# Tuning a nanobody against NATD1

The starting design is a nanobody that lies across a helix, a strand and neighboring loops of NATD1, a protein from Drosophilinae flies.

Target sequence: MNYALGLGEERSYGTHIVIRHTRDRFYTDINEIRAELQYTIRDGVMTIRSTNVPKELGGHGIGKLLAKAALDYALLNGQFIVIKCRFVQYYIDKYEPQYAEYILK

Starting nanobody: QVQLVESGGGLVQAGGSLRLSCAASGSTFIPLKMGWYRQAPGKQRELVAAINQGGNTVYADSVKGRFTISRDNAKNTVYLQMNSLKPGDTAVYYCNLLALLGGRLVSYWGQGTQVTVSS

Predicted complex (target, then binder):
Amino acid sequence: MNYALGLGEERSYGTHIVIRHTRDRFYTDINEIRAELQYTIRDGVMTIRSTNVPKELGGHGIGKLLAKAALDYALLNGQFIVIKCRFVQYYIDKYEPQYAEYILK
Amino acid sequence: QVQLVESGGGLVQAGGSLRLSCAASGSTFIPLKMGWYRQAPGKQRELVAAINQGGNTVYADSVKGRFTISRDNAKNTVYLQMNSLKPGDTAVYYCNLLALLGGRLVSYWGQGTQVTVSS
């Protein structure tokens, strides 16, 4: 499955990383360890609240995958975006500056 | 291909009003968001106001209560009513469309329209 299109949809990254999402988070479970990004949506505004990648899953780009999945989902669903998460703001600034124009202050 | 046609800019005295229009036309697309950005000389482009498919709106703090964004879905047109204009509102105003076209996110920009507010 190569696309994240709706609630409950998933996306595979390589042979081992699958990003899923629910109404309030994007996540992946690897060896029973969860990395996740939490968000809320209200009045057409998606607020990205936190990204938590346990040390055991660090160094593999999982945080970047979670951030990209959340940002793309928000844009595909016409949501305005507020960033309350330092990691996602860093990700945009360093790797994906094209998202910056769609981020509310 | 989608084209954006902006209109309504000009010179106005402080305290006056202007109404900007931006019409999107061309190939079939799904408009996800439309909005107005502005850029003054020596400054970075900033969001002024935007409206999404659901009718939700957002405004820059500096224009709240003075500017109103609205749309006409039948015409794929977005409007910016600018009241109580101040010299600090002087800028080139750009229309932006974020659209889904053939399954891809595409961002379109207008050529810009100058708004000049004299004191």
């Amino acid at each position: 499955m190569n696309y994240a299109l709706g609630l409950g949809e998933e996306r595979s990254y390589g042979t081992h990383i699958v990003i899923r999402h629910t109404r309030d988070r994007f996540y992946t479970d690897i060896n029973e360890i969860r990395a996740e990004l939490q968000y809320t949506i209200r009045d057409g505004v998606m607020t990205i609240r936190s990204t938590n990648v346990p040390k055991e899953l660090g160094g593999h780009g999982i945080g970047k995958l979670l951030a990209k999945a959340a940002l793309d989902y928000a844009l595909l669903n016409g949501q305005f975006i507020v960033i309350k998460c330092r990691f996602v703001q860093y990700y945009i600034d360093k790797y994906e500056p094209q998202y910056a124009e769609y981020i509310l202050k | 291909q989608v084209q954006l046609v902006e209109s309504g800019g000009g010179l106005v005295q402080a305290g006056g009003s202007l109404r900007l229009s931006c019409a999107a036309s061309g190939s079939t697309f799904i408009p996800l968001k439309m909005g107005w950005y502005r850029q003054a000389p020596g400054k970075q482009r900033e969001l002024v106001a935007a409206i999404n498919q659901g009718g939700n709106t957002v405004y820059a703090d500096s224009v709240k209560g003075r500017f109103t964004i609205s749309r006409d879905n039948a015409k794929n047109t977005v409007y910016l009513q600018m009241n109580s204009l101040k010299p600090g509102d002087t800028a080139v105003y750009y229309c932006n469309l974020l659209a889904l076209l053939g399954g891809r996110l595409v961002s379109y920009w207008g050529q810009g329209t100058q708004v000049t507010v004299s004191s």

Numbering is sequential along each chain, with no antibody scheme applied. Every structure and outcome here is a computed estimate, and nothing has been measured.

Binder Leu32, Leu98 and Leu105 cover the target's helical Leu75 and Leu76, while binder Lys33, Ala50, Asn52 and Val58 surround its Phe80. Binder Tyr37 and Trp109 meet target Glu101, and binder Ser107 hydrogen-bonds to target Tyr102. Each trial mutates the incumbent, the best design so far, and is judged against it.

## Trial 1: asparagine 56 to glutamine, valine 58 to alanine

Do these two CDR2 mutations affect predicted binding? They don't appear to, and the incumbent stays. Gln56 keeps the hydrogen bond to the backbone of target Asp43 but leaves Gly44. Ala58, though smaller than valine, still reaches target Phe80 and Leu104, so the main contacts survive.

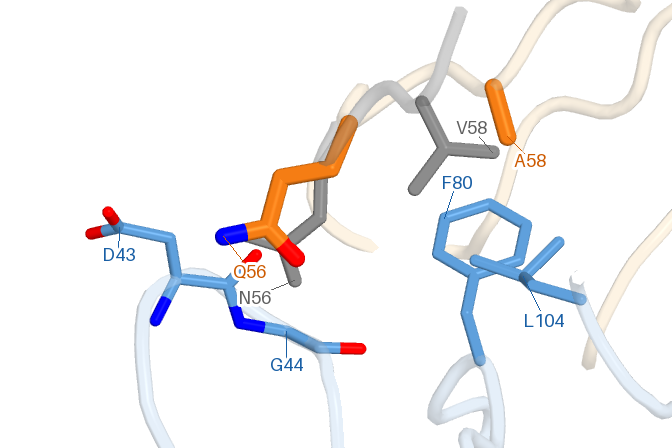
Asparagine 56 to glutamine and valine 58 to alanine near target Asp43 and Phe80, with old side chains gray, new ones orange and target residues blue. Here and below, any dashes link polar atoms that lie close in one sampled model; the text follows the consensus of the predictions, so the two can differ.

## Trial 2: asparagine 52 to glutamine, asparagine 56 to isoleucine, asparagine 96 to aspartate

What is the predicted outcome of replacing these three asparagines? A large reduction, with no reliable placement on the target. In the incumbent, Asn52 and Asn56 hydrogen-bond to the backbones of target Gly78 and Asp43. Glutamine may overreach and isoleucine's side chain cannot hydrogen-bond, while Asp96 adds charge near target Tyr102. Any could be responsible.

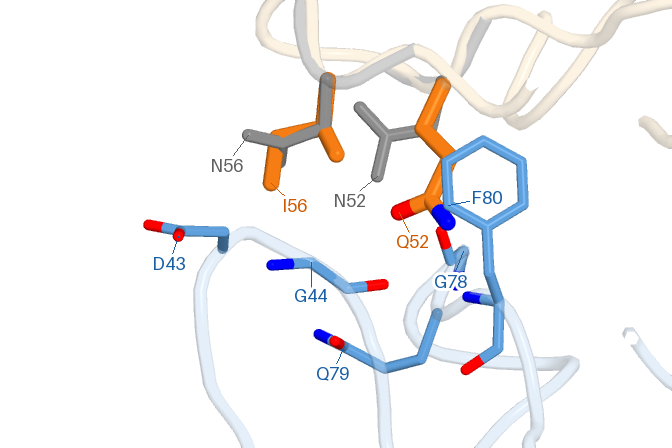
Asparagine 52 to glutamine and asparagine 56 to isoleucine, overlaid on the earlier pose near target Asp43 and Gly78.

## Trial 3: valine 58 to alanine, leucine 100 to glycine

Does this pair improve predicted binding, or is it a liability? It's a liability, and the binder's position becomes uncertain. Val58 rests against target Phe80 and Leu104, whereas Leu100 only grazes target Leu76. Both mutations remove nonpolar surface, and glycine may also loosen CDR3.

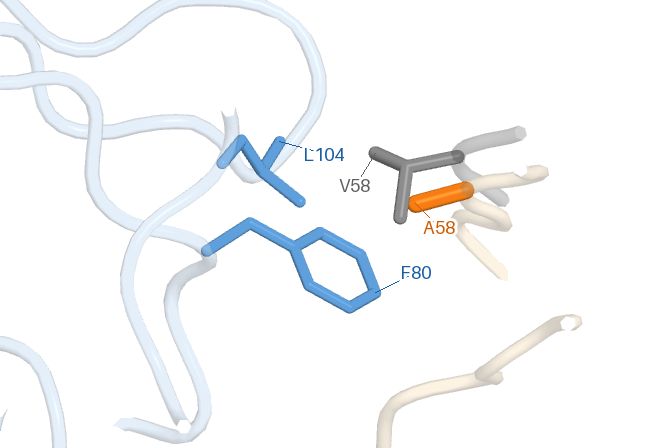
Valine 58 to alanine beside target Phe80 and Leu104.

## Trial 4: valine 58 to proline, leucine 98 to serine, serine 107 to arginine

Do these three mutations affect binding? They seem to: predicted binding weakens sharply, and no dependable pose emerges. Serine gives up the nonpolar bulk that Leu98 sets against target Leu75 and Tyr102. Proline constrains the backbone near target Phe80, and a long arginine replaces the serine bonded to Tyr102. Each is a plausible cost.

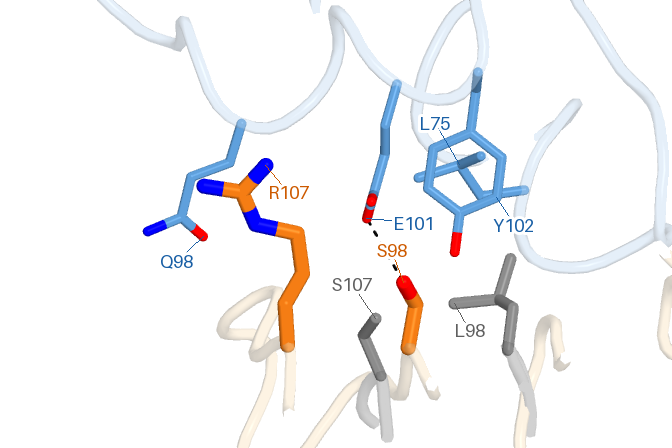
Leucine 98 to serine and serine 107 to arginine near target Leu75 and Tyr102.

## Trial 5: threonine 28 to asparagine, valine 58 to alanine

What is the predicted outcome of this pair? A reduction. Position 28, in CDR1, has no lasting contact with the target before or after, and Ala58 retains target Phe80 and Leu104. Binder Lys33 slips off target Gly78, but that also happens in the neutral first trial, so the contacts leave this result unexplained.

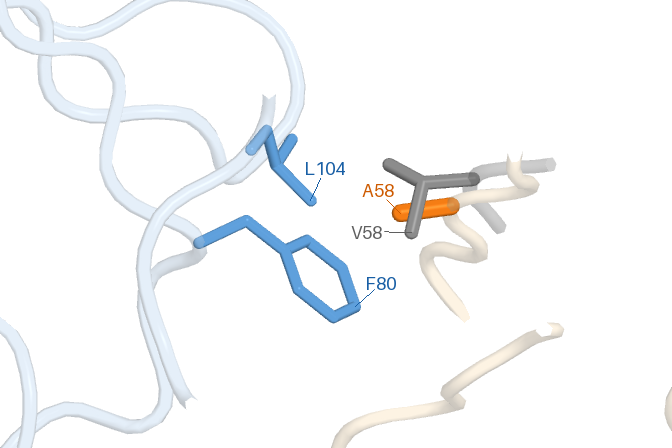
Valine 58 to alanine next to target Phe80 and Leu104.

## Trial 6: leucine 105 to lysine

Is this CDR3 mutation predicted to help or hurt? It hurts badly, leaving no credible bound arrangement. Leu105 lies against target Leu75 and Leu76. Lysine swaps a branched hydrocarbon for a flexible chain with a charged tip, probably a poor partner for two leucines.

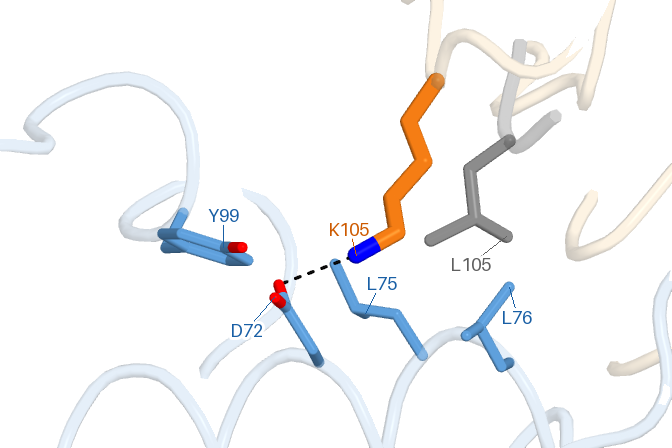
Leucine 105 to lysine near target Asp72, Leu75 and Leu76.

## Trial 7: valine 58 to leucine

Does one extra carbon here affect binding? It seems to: predicted binding weakens greatly, and the binder cannot be placed reliably. Valine and alanine both fit against target Phe80 and Leu104. Leucine is nonpolar too, so its longer reach is the likely problem.

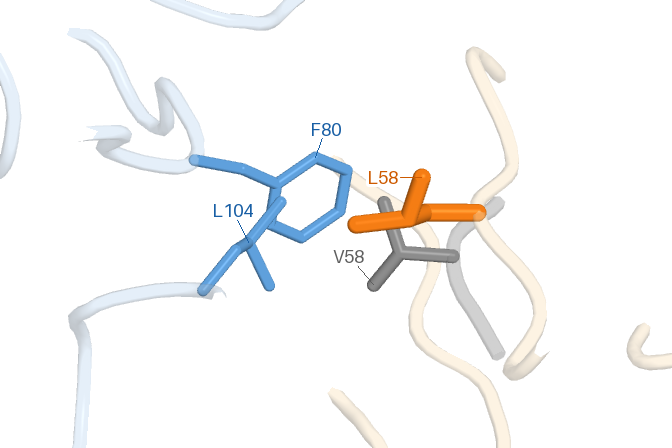
Valine 58 to leucine beside target Phe80 and Leu104.

## Trial 8: serine 107 to proline

What does this mutation do to predicted binding? There is no meaningful shift, so the incumbent stands. Proline gives up serine's hydrogen bond and merely brushes target Tyr102, and binder Trp109 loses contact with target Glu101. Serine's bond is apparently dispensable.

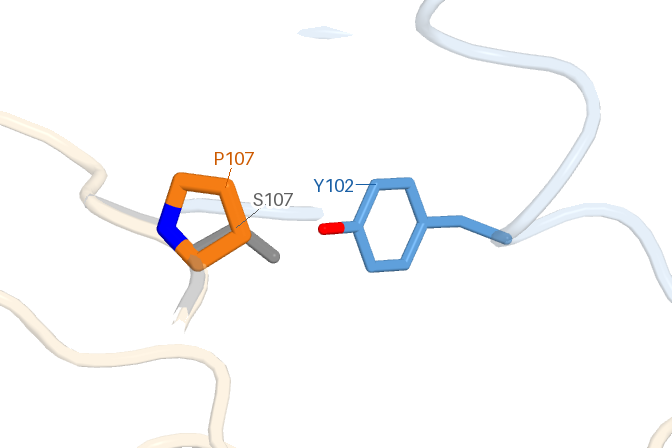
Serine 107 to proline beside target Tyr102.

## Trial 9: leucine 32 to aspartate, lysine 33 to serine, asparagine 52 to arginine

Is this trio a predicted improvement or a liability? It's a severe liability, with no trustworthy pose. Aspartate puts charge where Leu32 meets target Leu76. Serine lacks lysine's reach to target Gly78, Gln79 and Phe80, and arginine is much larger than the asparagine bonded to Gly78. Their effects cannot be separated.

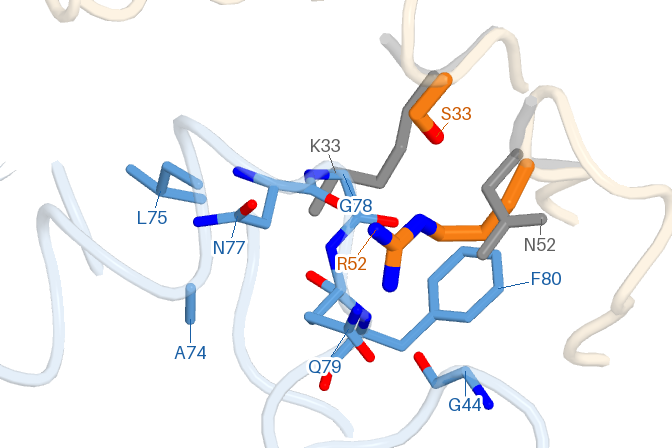
Asparagine 52 to arginine and lysine 33 to serine, overlaid on the earlier pose near target Gly78, Gln79 and Phe80.

## Trial 10: serine 107 to glycine

Does removing this side chain affect binding? It seems to: predicted binding improves, and this design becomes the incumbent. Serine's bond to target Tyr102 gives way to a backbone-to-backbone hydrogen bond with target Tyr3, while binder Asn96 now bonds to Tyr102. Glycine's flexibility may let CDR3 settle beside the target's N-terminal segment.

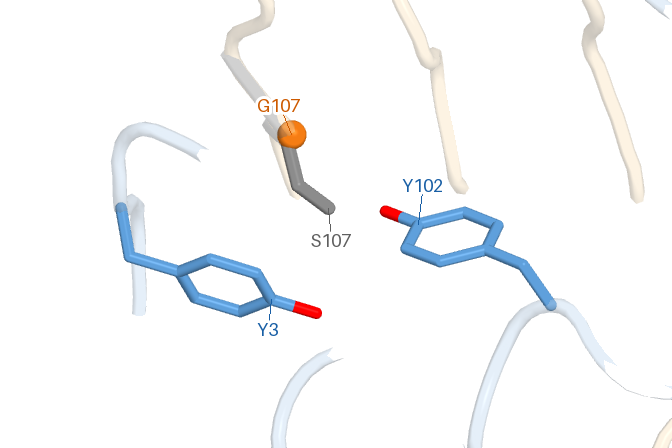
Serine 107 to glycine near target Tyr3 and Tyr102, with the old binder overlaid on the new pose.

## Trial 11: arginine 104 to isoleucine

What is the predicted outcome of this CDR3 mutation? No real change, and it is not kept. Arginine skims target Ala4, and isoleucine skims Ala4 and Leu5. With so little contact, the choice between charged and nonpolar seems to matter little.

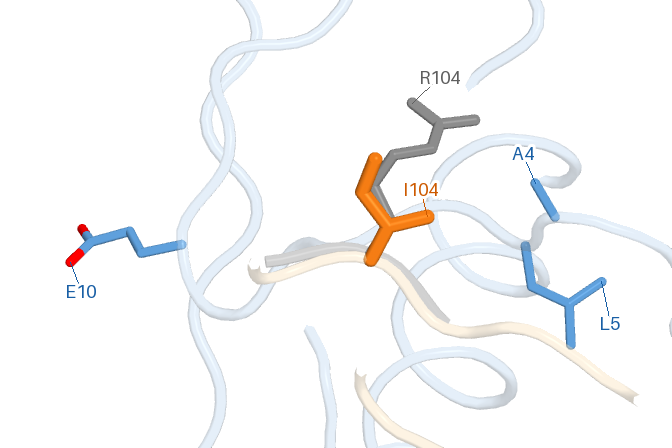
Arginine 104 to isoleucine near target Ala4, Leu5 and Glu10.

## Trial 12: leucine 32 to tyrosine, leucine 105 to asparagine

Does replacing these leucines improve predicted binding, or is it a liability? It's a major liability, and the pose becomes uncertain. The incumbent's Leu105 contacts target Leu5, Asp72, Leu75 and Leu76, with a backbone hydrogen bond to Leu5. Polar asparagine probably suits that mostly greasy patch poorly, though Tyr32 could also crowd Leu76.

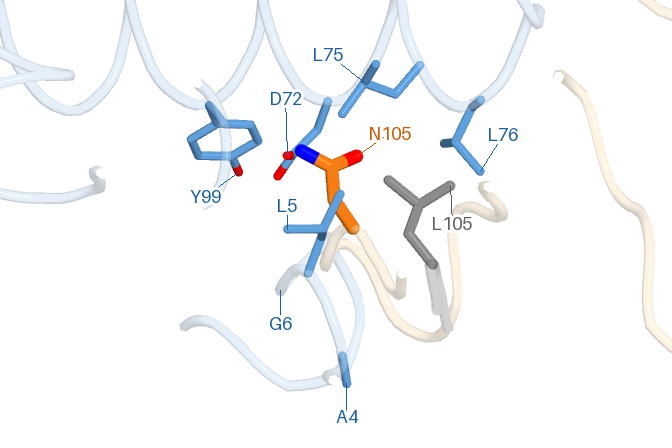
Leucine 105 to asparagine, overlaid on the earlier pose near target Leu5, Leu75 and Leu76.

## Trial 13: leucine 98 to arginine, leucine 105 to glutamine, tyrosine 108 to alanine

Do these CDR3 mutations affect binding? They seem to: predicted binding falls steeply, with no convincing placement. Both leucines touch target Leu75, and burying charged or polar groups there would likely be costly. Alanine also removes the ring that rests on target Asn2, so the blame may be shared.

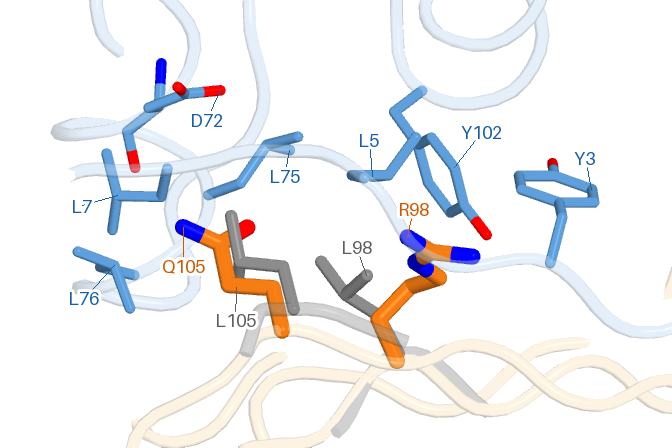
Leucine 105 to glutamine and leucine 98 to arginine, overlaid on the earlier pose near target Leu75, Leu76 and Tyr102.

## Trial 14: leucine 32 to isoleucine, isoleucine 51 to leucine, leucine 100 to proline

What is the predicted outcome of these nonpolar swaps? A reduction. Position 32 moves from target Leu76 to Gly78, and Pro100 loses the contact Leu100 makes with Leu76. Position 51 only grazes target Phe80 either way. Leaving Leu76 less covered is a plausible explanation.

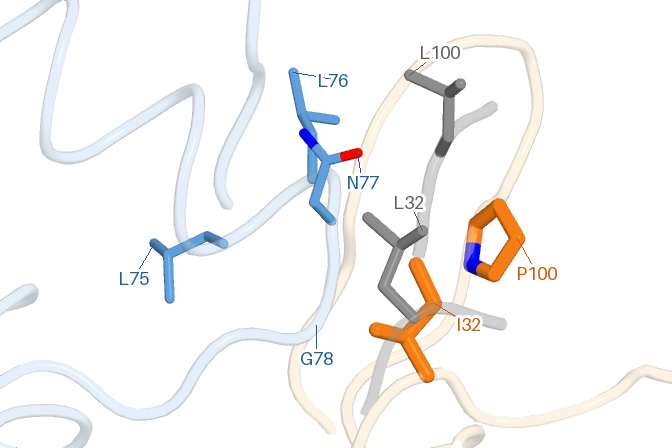
Leucine 32 to isoleucine and leucine 100 to proline near target Leu76 and Gly78.

## Trial 15: lysine 33 to isoleucine, asparagine 56 to glutamine

Is this pair predicted to help or hurt? It helps greatly, and both mutations enter the incumbent. Where Lys33 touches target Phe80, Ile33 contacts both Phe80 and Gly78. Gln56 rests against target Asp43 without asparagine's hydrogen bond to its backbone. A compact, uncharged side chain plausibly suits the aromatic ring better than lysine, but neither mutation is tested alone.

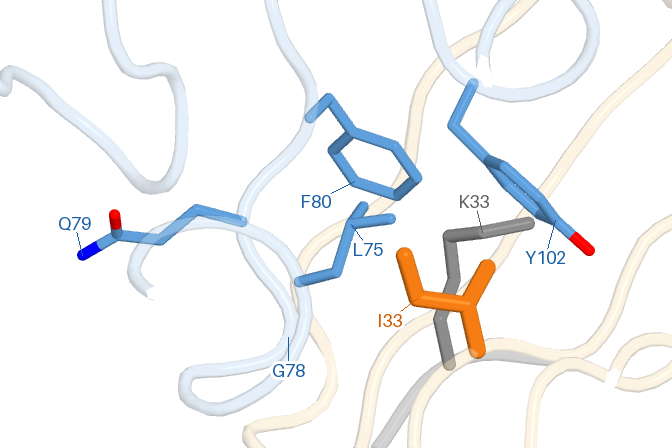
Lysine 33 to isoleucine near target Leu75, Gly78 and Phe80.

## Trial 16: glycine 54 to asparagine, valine 58 to alanine, glycine 107 to aspartate

Do these three mutations affect binding? They seem to: predicted binding improves, and all three are carried forward. Gly107 by now hardly reaches target Tyr102, whereas Asp107 lies against it and forms a hydrogen bond, as suits a carboxylate beside tyrosine. Ala58 keeps target Phe80 and Leu104, and position 54 still has no stable contact. The new bond may explain the gain, though it is not isolated.

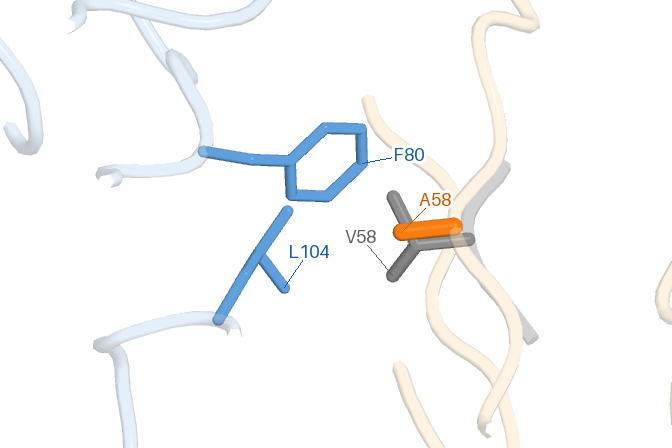
Valine 58 to alanine alongside target Phe80 and Leu104.

## Trial 17: alanine 50 to isoleucine, asparagine 52 to serine, asparagine 96 to phenylalanine

What does this trio do to predicted binding? It brings a large reduction, and no reliable pose remains. Isoleucine adds bulk where Ala50 already meets target Phe80. Serine may be too short for Asn52's bond to the backbone of target Gly78, and phenylalanine cannot reproduce Asn96's bond to target Tyr102.

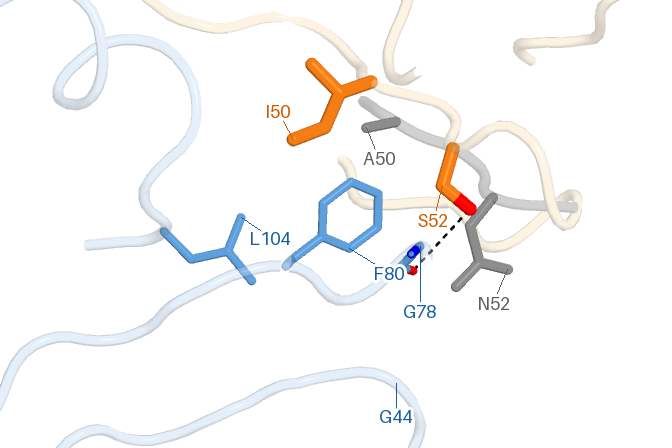
Asparagine 52 to serine and alanine 50 to isoleucine near target Gly78 and Phe80.

## Trial 18: isoleucine 33 to phenylalanine

Does this larger side chain improve predicted binding, or is it a liability? It's a liability. Phe33 keeps target Gly78 and Phe80 and adds Leu75 and Gln79, yet binder Gln56 loses target Asp43. The ring may nudge the neighboring loop out of place. Touching more residues need not mean fitting better.

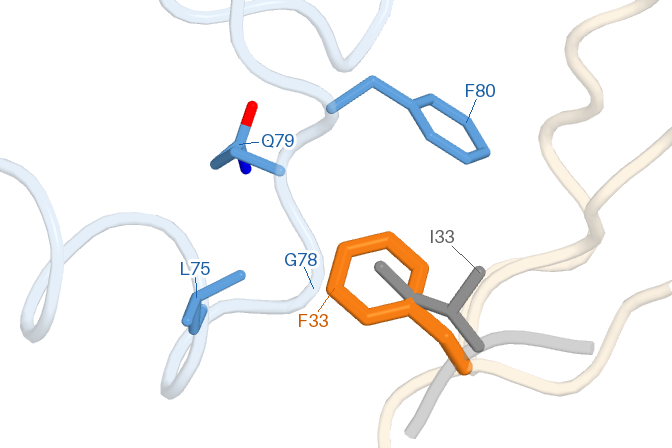
Isoleucine 33 to phenylalanine among target Leu75, Gly78, Gln79 and Phe80.

## Trial 19: leucine 32 to glutamate, isoleucine 33 to leucine, leucine 105 to methionine

Do these three mutations affect binding? They seem to: predicted binding weakens substantially. Glu32 only brushes the target Leu76 that leucine covers, while Leu33 retains target Gly78 and Phe80. Met105 keeps target Leu75 but trades Leu76 for Tyr3 and Leu5, gaining a backbone hydrogen bond with Tyr3. As in trial 14, Leu76 loses cover, which may be the main cost.

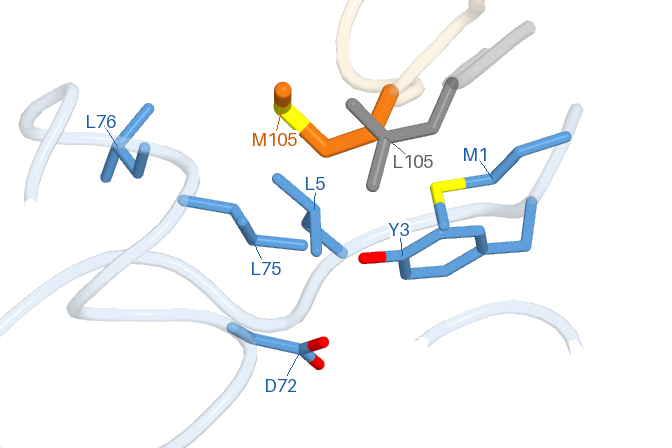
Leucine 105 to methionine near target Tyr3, Leu5, Leu75 and Leu76.

## The final design

The best design is the one from trial 16, with a confidently modelled interface and far better predicted binding than the start. It carries lysine 33 to isoleucine, glycine 54 to asparagine, asparagine 56 to glutamine, valine 58 to alanine and serine 107 to aspartate, the last by way of glycine.

Final nanobody: QVQLVESGGGLVQAGGSLRLSCAASGSTFIPLIMGWYRQAPGKQRELVAAINQNGQTAYADSVKGRFTISRDNAKNTVYLQMNSLKPGDTAVYYCNLLALLGGRLVDYWGQGTQVTVSS

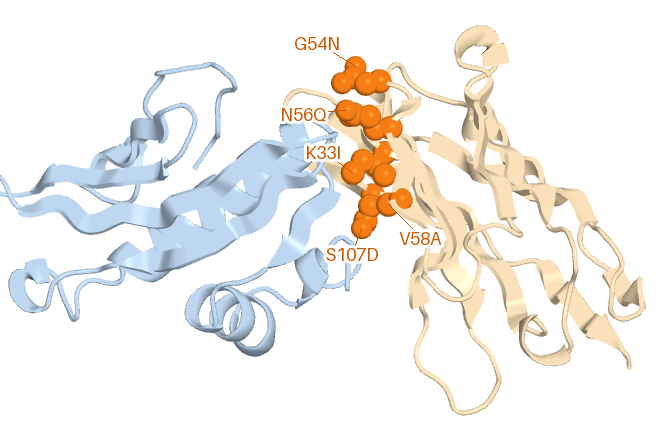
The final complex, with the target pale blue, the binder pale orange and side chains that differ from the start as orange spheres.

## What NATD1 wants from a binder

The predictions favor leucines at binder positions 32, 98 and 105, covering target Leu75 and Leu76. Every variant with a charged or polar residue at these positions fares much worse, although only lysine at 105 is tested alone.

Around target Phe80, they favor nonpolar side chains of modest size: isoleucine at 33, alanine at 50, and alanine or valine at 58. Binder Asn52 adds a hydrogen bond to the backbone of target Gly78, and Gln56 rests against target Asp43.

Polar partners suit the target's Glu101 and Tyr102 loop. Binder Asn96 and Asp107 hydrogen-bond to Tyr102, though position 107 tolerates several residues. At Glu101, the binder's framework supplies a hydrogen bond from Tyr37, a salt bridge from Arg45 and packing from Trp109.

Above all, the predictions argue against uncovering target Leu76, putting charge against the helix's leucines, or crowding Phe80 with phenylalanine at 33 or leucine at 58.